# Fitting a nanobody to a putative Se/S carrier protein

A methionine lies on a strand of the target, its flexible, oily side chain within reach of a nanobody's loops. Around it are more hydrophobic residues, a helix bearing a glutamate, and a loop with a cysteine and a glycine. The target is a putative Se/S carrier protein-like domain-containing protein from Bacteroidota.

Target sequence: MSTYIFTFESIHHVLKAEKILLSHSISFEIIPTPQDLSTNCGMVIRFSEVDTGQIKKILKEAGLNFEVFKRQQ

Starting nanobody: QVQLVESGGGVVQAGGSLRLSCAASGSIFKIFAMAWYRQAPGNVRRLVAAINTNTNKPNYEDSVRGRFTISRDNAENTVSLQMNSLKPEDTAIYYCNVYTEGRVTGRYGSSWGQGTQVTVSS

Folding the sequences together gives this model.
Amino acid sequence: MSTYIFTFESIHHVLKAEKILLSHSISFEIIPTPQDLSTNCGMVIRFSEVDTGQIKKILKEAGLNFEVFKRQQ
Amino acid sequence: QVQLVESGGGVVQAGGSLRLSCAASGSIFKIFAMAWYRQAPGNVRRLVAAINTNTNKPNYEDSVRGRFTISRDNAENTVSLQMNSLKPEDTAIYYCNVYTEGRVTGRYGSSWGQGTQVTVSS
């Protein structure tokens, strides 16, 4: 039911994050930035029904900066 | 369900120019991001340029900034990469990657082209 949106500084950082998530076999979606969020890059990563703690740790260890937004669905 | 066809590759001398094109077809509601990657022999595939429909700000790797230009044609579902001042180090297979939303399902996905060879001789 809960979804989480991770936003990044640029398309480059989104694509780097995608590669890292794939290497850890983590399920995700790349989607356009929702209209109620403001990003410079126009795309974000969405996760459903997950514990974001592991994801945050993995991405931080890779040197990525991000923000996390929770959605009701 | 989304098919990509790259074209425009070839052999060119250093200092020359090439224009790559990537045409997307299939059941597409919206392409929201497009990218070009390249893979030199013995190396991993690396991002070259990217652009999305929500911003007009293209993103480039430093080694190509000022020489390469990514552009898209909304009417044709086509992305292009204009490559000027080519160097031997630009030699690689170039791949198109697009991020799409499906017409019927609203599902998001991505697709890769088959690649097109660019060879820059010195």
């Amino acid at each position: 039911m809960s979804t989480y949106i991770f936003t990044f500084e640029s398309i480059h950082h989104v694509l780097k994050a995608e590669k890292i998530l794939l290497s850890h076999s983590i399920s995700f979606e790349i989607i356009p930035t929702p209209q109620d969020l403001s990003t410079n890059c126009g795309m974000v990563i969405r996760f459903s029904e997950v514990d974001t703690g592991q994801i945050k740790k993995i991405l931080k260890e890779a040197g990525l900066n991000f923000e996390v937004f929770k959605r009701q669905q | 369900q989304v098919q990509l066809v790259e074209s425009g590759g070839g052999v060119v001398q250093a200092g020359g120019s090439l224009r790559l094109s990537c045409a997307a077809s299939g059941s597409i509601f919206k392409i929201f991001a497009m990218a070009w990657y390249r893979q030199a022999p013995g190396n991993v595939r690396r991002l070259v340029a990217a652009i999305n429909t929500n911003t007009n700000k293209p993103n480039y790797e430093d080694s190509v900034r000022g020489r390469f230009t990514i552009s898209r044609d909304n009417a044709e579902n086509t992305v292009s990469l204009q490559m000027n001042s080519l160097k031997p180090e630009d030699t690689a297979i170039y791949y198109c990657n697009v991020y799409t939303e499906g017409r019927v399902t609203g599902r998001y996905g991505s697709s890769w082209g088959q690649g097109t060879q660019v060879t820059v001789s010195s």

Every structure and binding outcome here is predicted by computer, not measured. Residues are numbered sequentially along each chain, not by an antibody scheme. Each candidate mutates the reference, meaning the best nanobody so far, and is compared with it.

## 1. Position 32

The mutation is F to K at position 32, in the nanobody's CDR1. F32 rests against the target's I30, I31, P32 and M43.

This is predicted to diminish binding sharply, and no reliable pose emerges. Burying a charge in so oily a patch is probably costly. The starting design remains the reference.

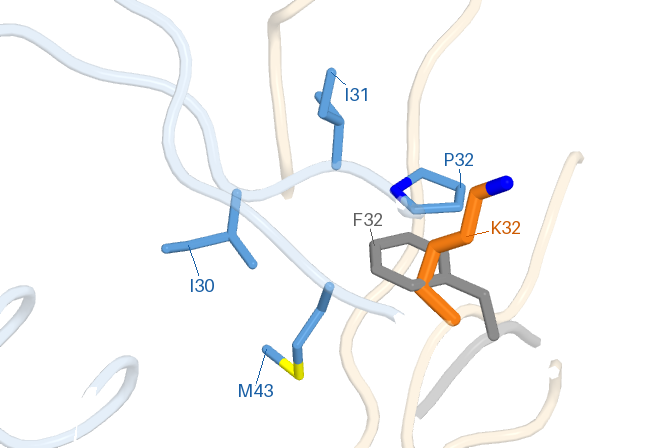
F to K at position 32 on the reference pose, with the old side chain gray, the new one orange and target I30, I31, P32 and M43 blue. Each close-up shows one of several predicted models, with close polar atoms joined by dashes; the discussion ignores those that don't recur across predictions.

## 2. Positions 32, 33 and 55

This candidate combines F to Y at position 32, A to T at 33 and T to L at 55. F32 and A33 share the target's M43, while T55 in CDR2 grazes target N40, C41 and G42.

It comes out far behind in the prediction and cannot be placed with confidence. New hydroxyls near M43 may be unwelcome, though no single mutation can be blamed.

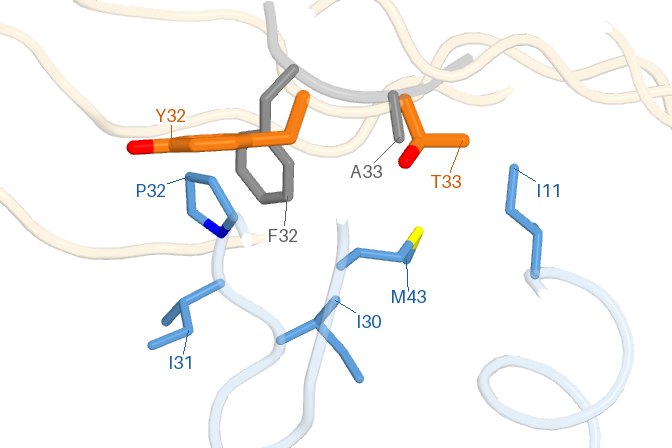
F to Y at 32 and A to T at 33 on the reference pose, near target I11, I30 and M43.

## 3. Positions 32, 99 and 108

F to L at position 32 joins two CDR3 mutations, Y to S at 99 and Y to M at 108. Y99 touches target L15, E18 and I30 and hydrogen-bonds to E18. Y108, like F32, covers target I31 and P32.

The modelled interaction gets much weaker, leaving no dependable pose. Losing three aromatic rings plausibly removes too much packing.

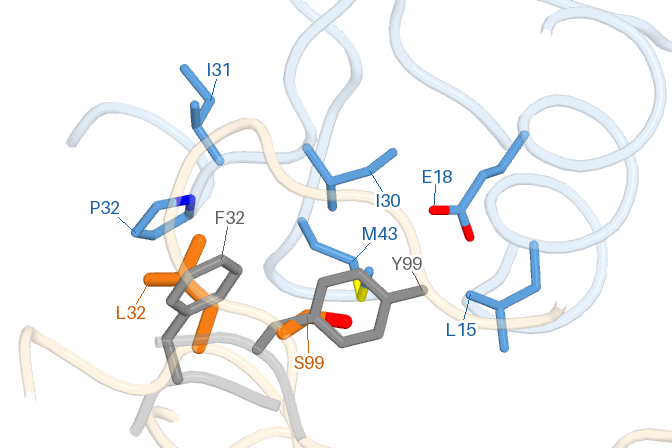
F to L at 32 and Y to S at 99 on the reference pose, near target L15, E18, I30 and M43.

## 4. Position 32

F to V at position 32 puts a small, branched hydrophobe in place of the ring lying on target I30 through P32.

The swap is predicted to be very harmful, and the binding geometry becomes uncertain. Valine may be too short to span the patch.

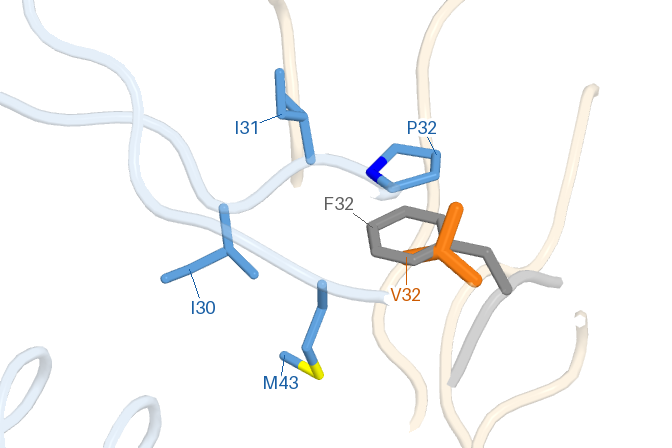
F to V at 32 on the reference pose, beside target I30, I31, P32 and M43.

## 5. Position 32

F to M at position 32 offers the same patch a long, flexible hydrophobe.

It too lands far behind in the prediction, without a convincing pose. Together with valine, this suggests that the ring's shape matters as well as its oiliness.

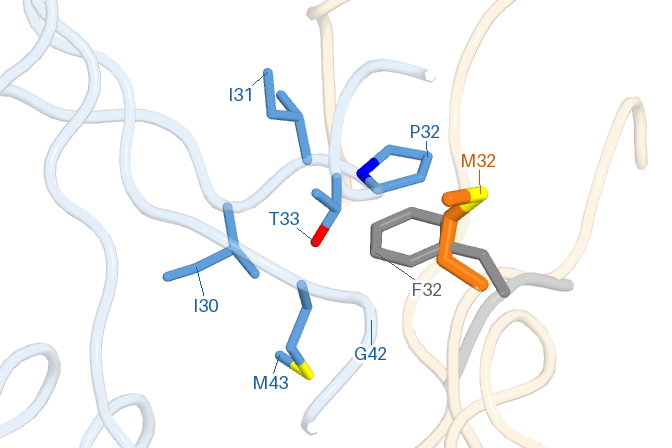
F to M at 32 on the reference pose, beside target I30 through T33, G42 and M43.

## 6. Positions 32, 55 and 99

Here F to M at position 32 comes with T to W at 55 and Y to M at 99. F32 and Y99 both touch target I30, and T55 skims the target's C41 loop.

Predicted binding drops steeply, and the placement is unreliable. The change at 32 was damaging alone, so it could account for this.

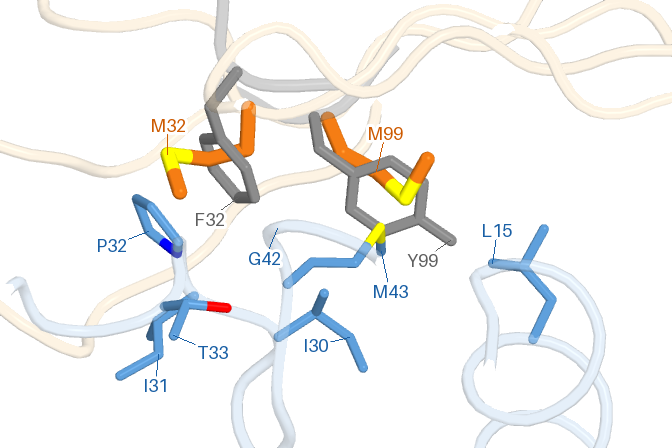
Y to M at 99 and F to M at 32 on the reference pose, near target L15, I30 and M43.

## 7. Position 99

Y to N at position 99 shortens the side chain that meets target L15, E18 and I30.

The modelled interaction weakens greatly, with no trustworthy pose. Asparagine can form hydrogen bonds, but probably lacks the reach to engage E18 and cover I30.

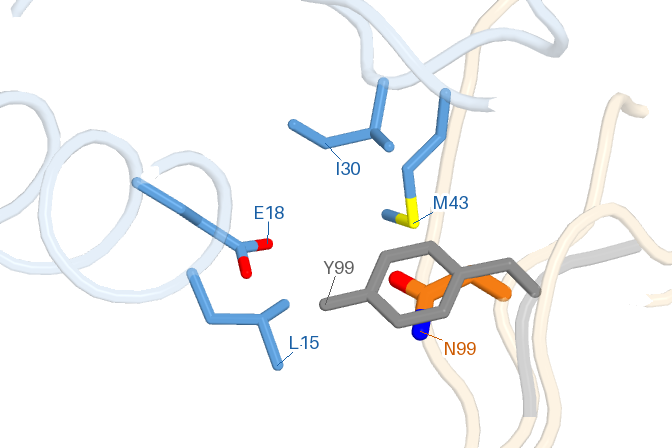
Y to N at 99 on the reference pose, with target L15, E18, I30 and M43.

## 8. Position 52

The mutation is N to Y at position 52, in CDR2. N52 hydrogen-bonds to the backbone of target C41 and sits against G42.

This is predicted to diminish binding severely, and no clear arrangement emerges. The space beside the target loop may be too tight for a ring.

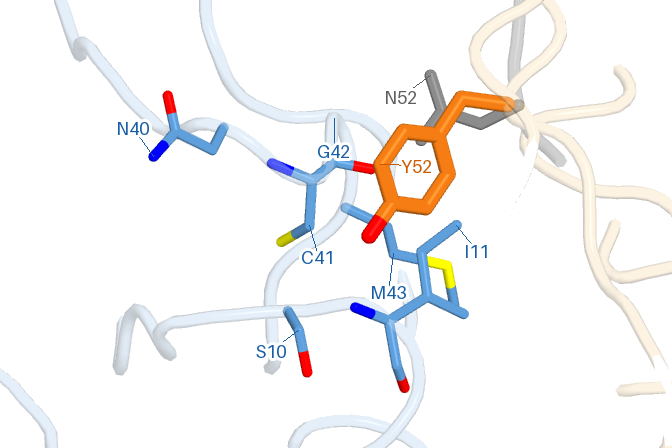
N to Y at 52 on the reference pose, with target I11, C41, G42 and M43.

## 9. Positions 32, 52 and 108

This candidate carries F to L at position 32, N to W at 52 and Y to M at 108. The old rings cover target I31 and P32, while N52 holds the target's C41 loop.

It falls far behind in the prediction, its pose unresolved. Crowding at 52 and lost aromatic packing could both contribute.

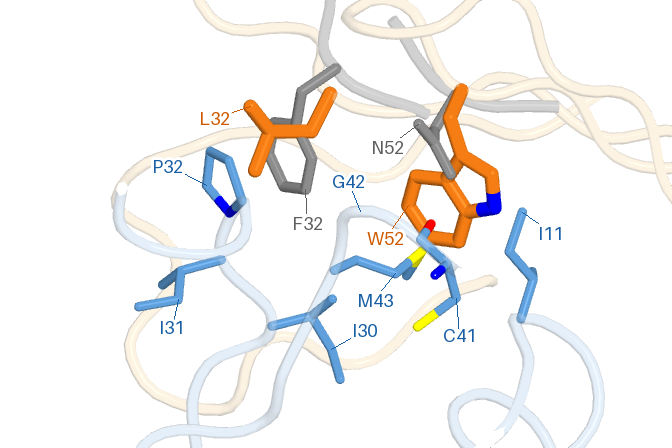
N to W at 52 and F to L at 32 on the reference pose, near target I11, P32, C41 and M43.

## 10. Position 102

G to N at position 102 alters a CDR3 residue that makes no lasting contact with the target.

The mutation is predicted to boost binding greatly, and this candidate becomes the reference. N102 has no stable target contact either, although the nanobody's N54 now leans on target G42. The contacts do little to explain the gain, but replacing flexible glycine may steady CDR3.

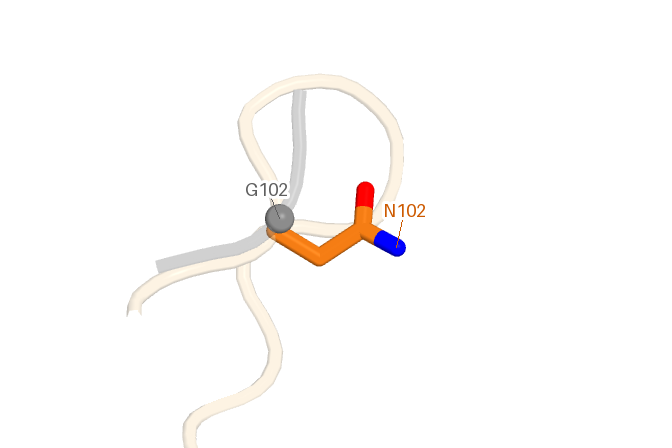
G to N at 102, with no target residue close enough to draw.

## 11. Position 105

T to S at position 105 trims a methyl group from another CDR3 residue without a regular target partner.

It is predicted to be harmless but no help, so the reference stays. Serine likewise stays out of the interface, which probably explains the tie.

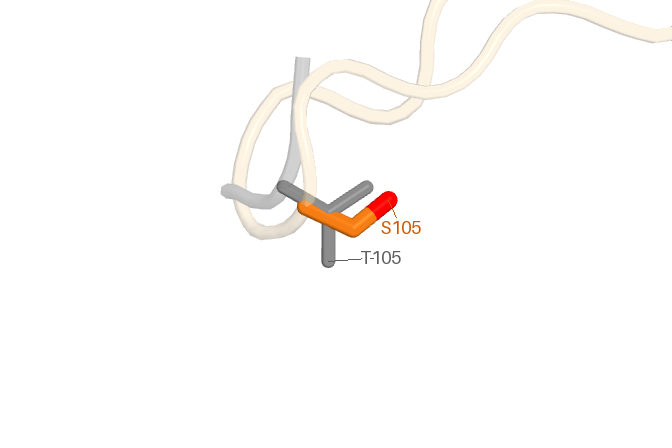
T to S at 105, with no target residue in drawing range.

## 12. Position 110

S to H at position 110 enlarges a CDR3 residue that just brushes target E18.

The modelled interaction gets much weaker, and no credible pose remains. There may be too little room for histidine beside E18.

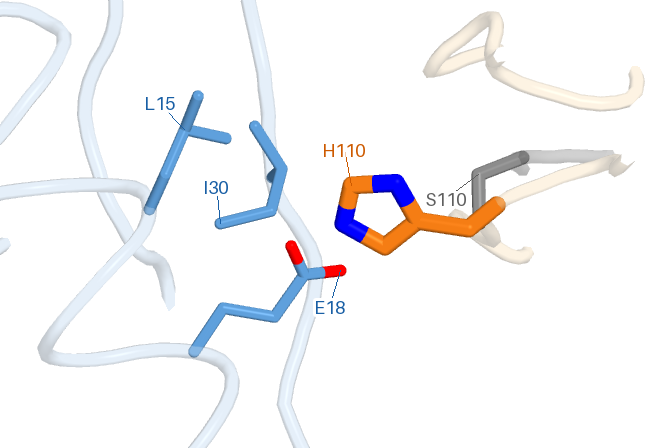
S to H at 110 on the reference pose, near target L15, E18 and I30.

## 13. Position 52

N to V at position 52 replaces an amide that, in the current reference, touches target I11 and G42 and hydrogen-bonds to the C41 backbone.

Valine comes out ahead in the prediction and is carried forward. It nestles against target I11, G42 and M43. The C41 hydrogen bond goes, as do the nanobody's contacts from N54 to G42 and from T55 to C41. Compact hydrophobic packing apparently outweighs these losses, in a space where tyrosine seemed too large.

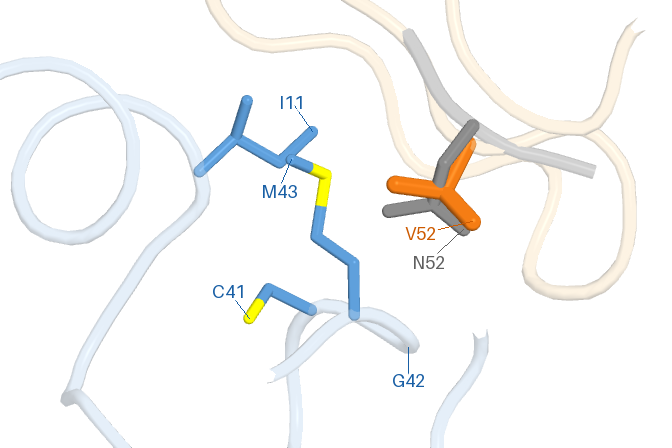
N to V at 52, among target I11, C41, G42 and M43.

## 14. Positions 33, 99 and 105

A to F at position 33 arrives with Y to K at 99 and T to S at 105. A33 touches only target M43, Y99 meets target L15, E18 and I30, and T105 has no consistent partner.

The combination is predicted to be helpful and becomes the reference. F33 spreads across target I11, L15 and M43. K99 forms a salt bridge with E18 and lies against I30, and the nanobody's N54 regains its packing and backbone hydrogen bond with G42. Fuller packing and charge pairing are both plausible causes, but their shares cannot be separated here.

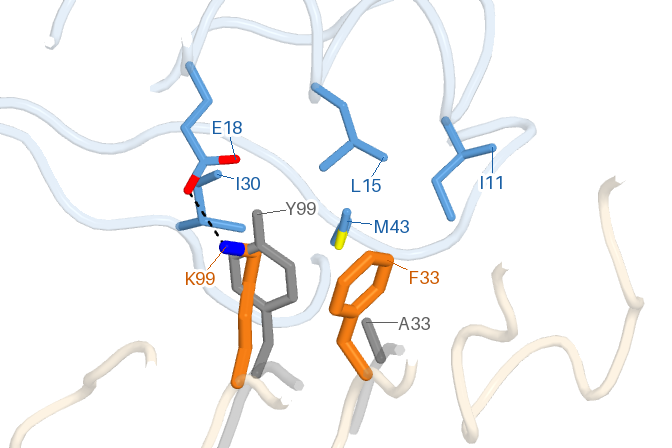
Y to K at 99 and A to F at 33, with target I11, L15, E18, I30 and M43.

## 15. Position 99

K to Y at position 99 restores the original residue in place of the lysine paired with target E18.

The reversal is predicted to be very harmful, and the pose becomes doubtful. K99 stays. Tyrosine was workable alongside A33, so context seems to matter: besides losing the salt bridge, it may now compete with F33 for room over target L15.

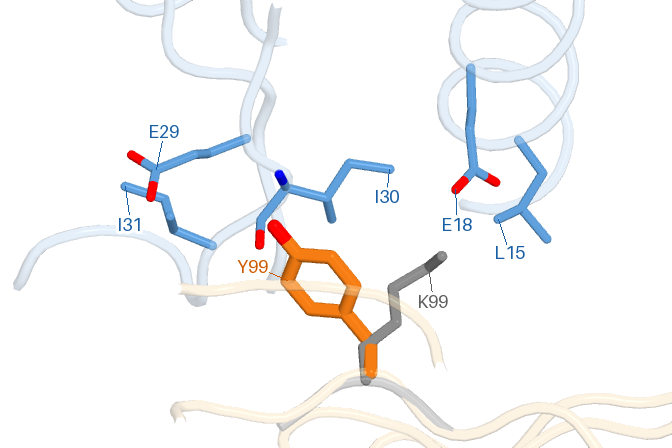
K to Y at 99 on the reference pose, near target L15, E18 and I30.

## 16. Position 56

N to G at position 56 removes a CDR2 side chain with no persistent target contact.

The candidate comes out about level in the prediction and is not kept. Glycine gains no contact, so this side chain probably matters little.

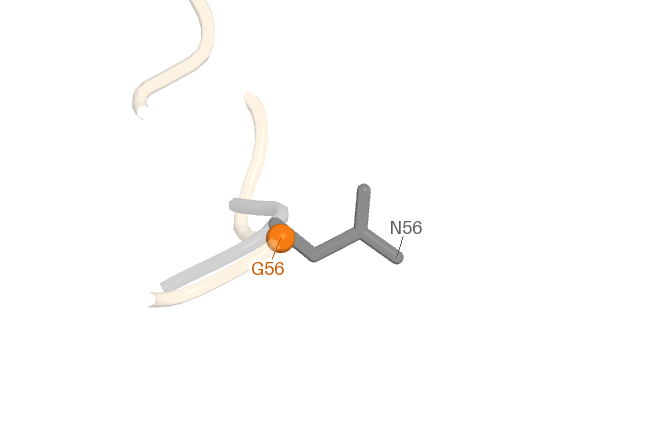
N to G at 56, with no target residue near enough to show.

## 17. Position 108

Y to F at position 108 takes the hydroxyl off the ring covering target I31 and P32.

The modelled interaction is essentially unchanged, and the reference keeps tyrosine. F108 holds both contacts and adds packing and a backbone hydrogen bond with target E29, to no evident benefit. The ring seems to be the useful part.

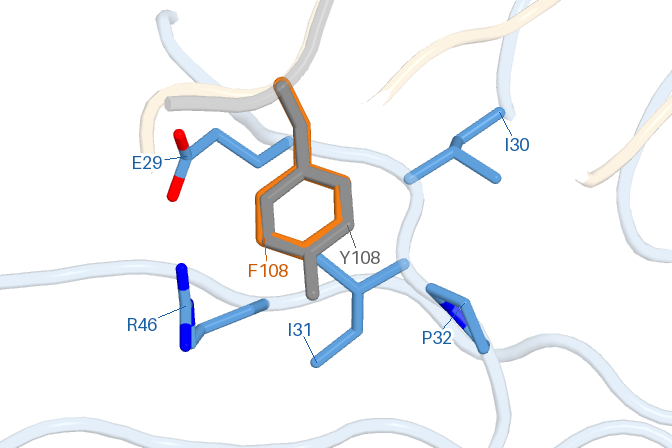
Y to F at 108, with target E29, I30, I31, P32 and R46.

## 18. Position 99

K to W at position 99 exchanges the lysine that meets target E18 and I30 for a broad aromatic side chain.

This is predicted to diminish binding heavily. W99 still touches both residues, but the salt bridge is gone. As with tyrosine, lost charge and added bulk near the nanobody's F33 are the likely reasons.

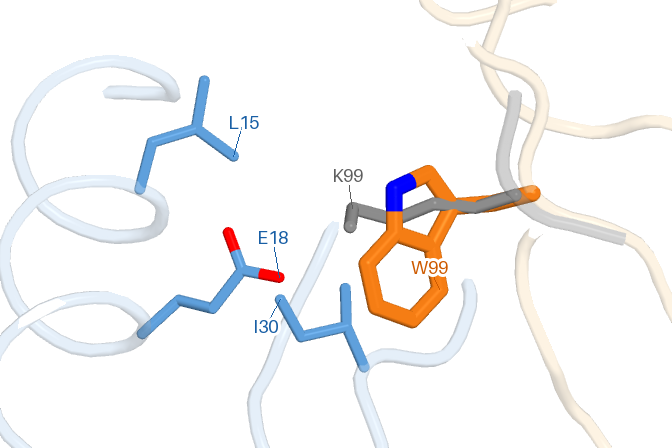
K to W at 99 on the reference pose, beside target L15, E18 and I30.

## The resulting design

Candidate 14 is the best overall, far ahead of the start in the prediction and with a confidently modelled interface. It carries A to F at position 33, N to V at 52, Y to K at 99, G to N at 102 and T to S at 105.

Final nanobody: QVQLVESGGGVVQAGGSLRLSCAASGSIFKIFFMAWYRQAPGNVRRLVAAIVTNTNKPNYEDSVRGRFTISRDNAENTVSLQMNSLKPEDTAIYYCNVKTENRVSGRYGSSWGQGTQVTVSS

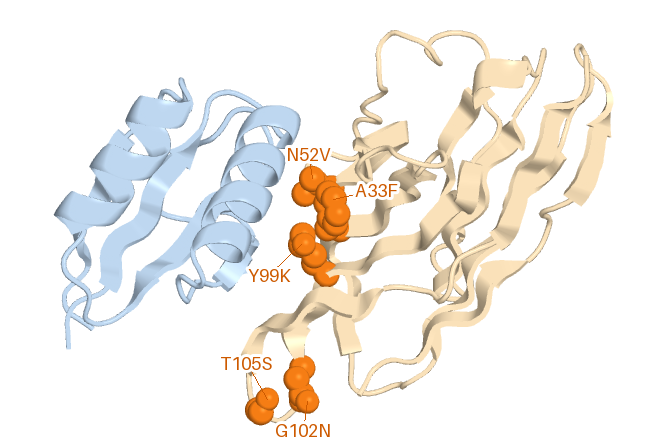
The final complex, with the target pale blue, the nanobody pale orange and side chains that differ from the start as orange spheres.

## What this target wants

The predictions favor a closely fitted hydrophobic surface with a positive charge facing target E18. On the nanobody, that means phenylalanine at 32 over target I30, I31 and P32, and either tyrosine or phenylalanine at 108 beside it. A compact hydrophobe at 52 suits target I11, G42 and M43. F33 covers target I11, L15 and M43, and is favored in partnership with K99, which pairs with E18.

Around this core, the nanobody's L47 touches target L15, N59 touches I11, and N54 hydrogen-bonds to the G42 backbone. Asparagine is favored over glycine at 102 despite making no steady contact.

The predictions argue against non-aromatic replacements at 32, bulky rings at 52, histidine at 110, a short side chain at 99, and an aromatic residue at 99 once F33 is present.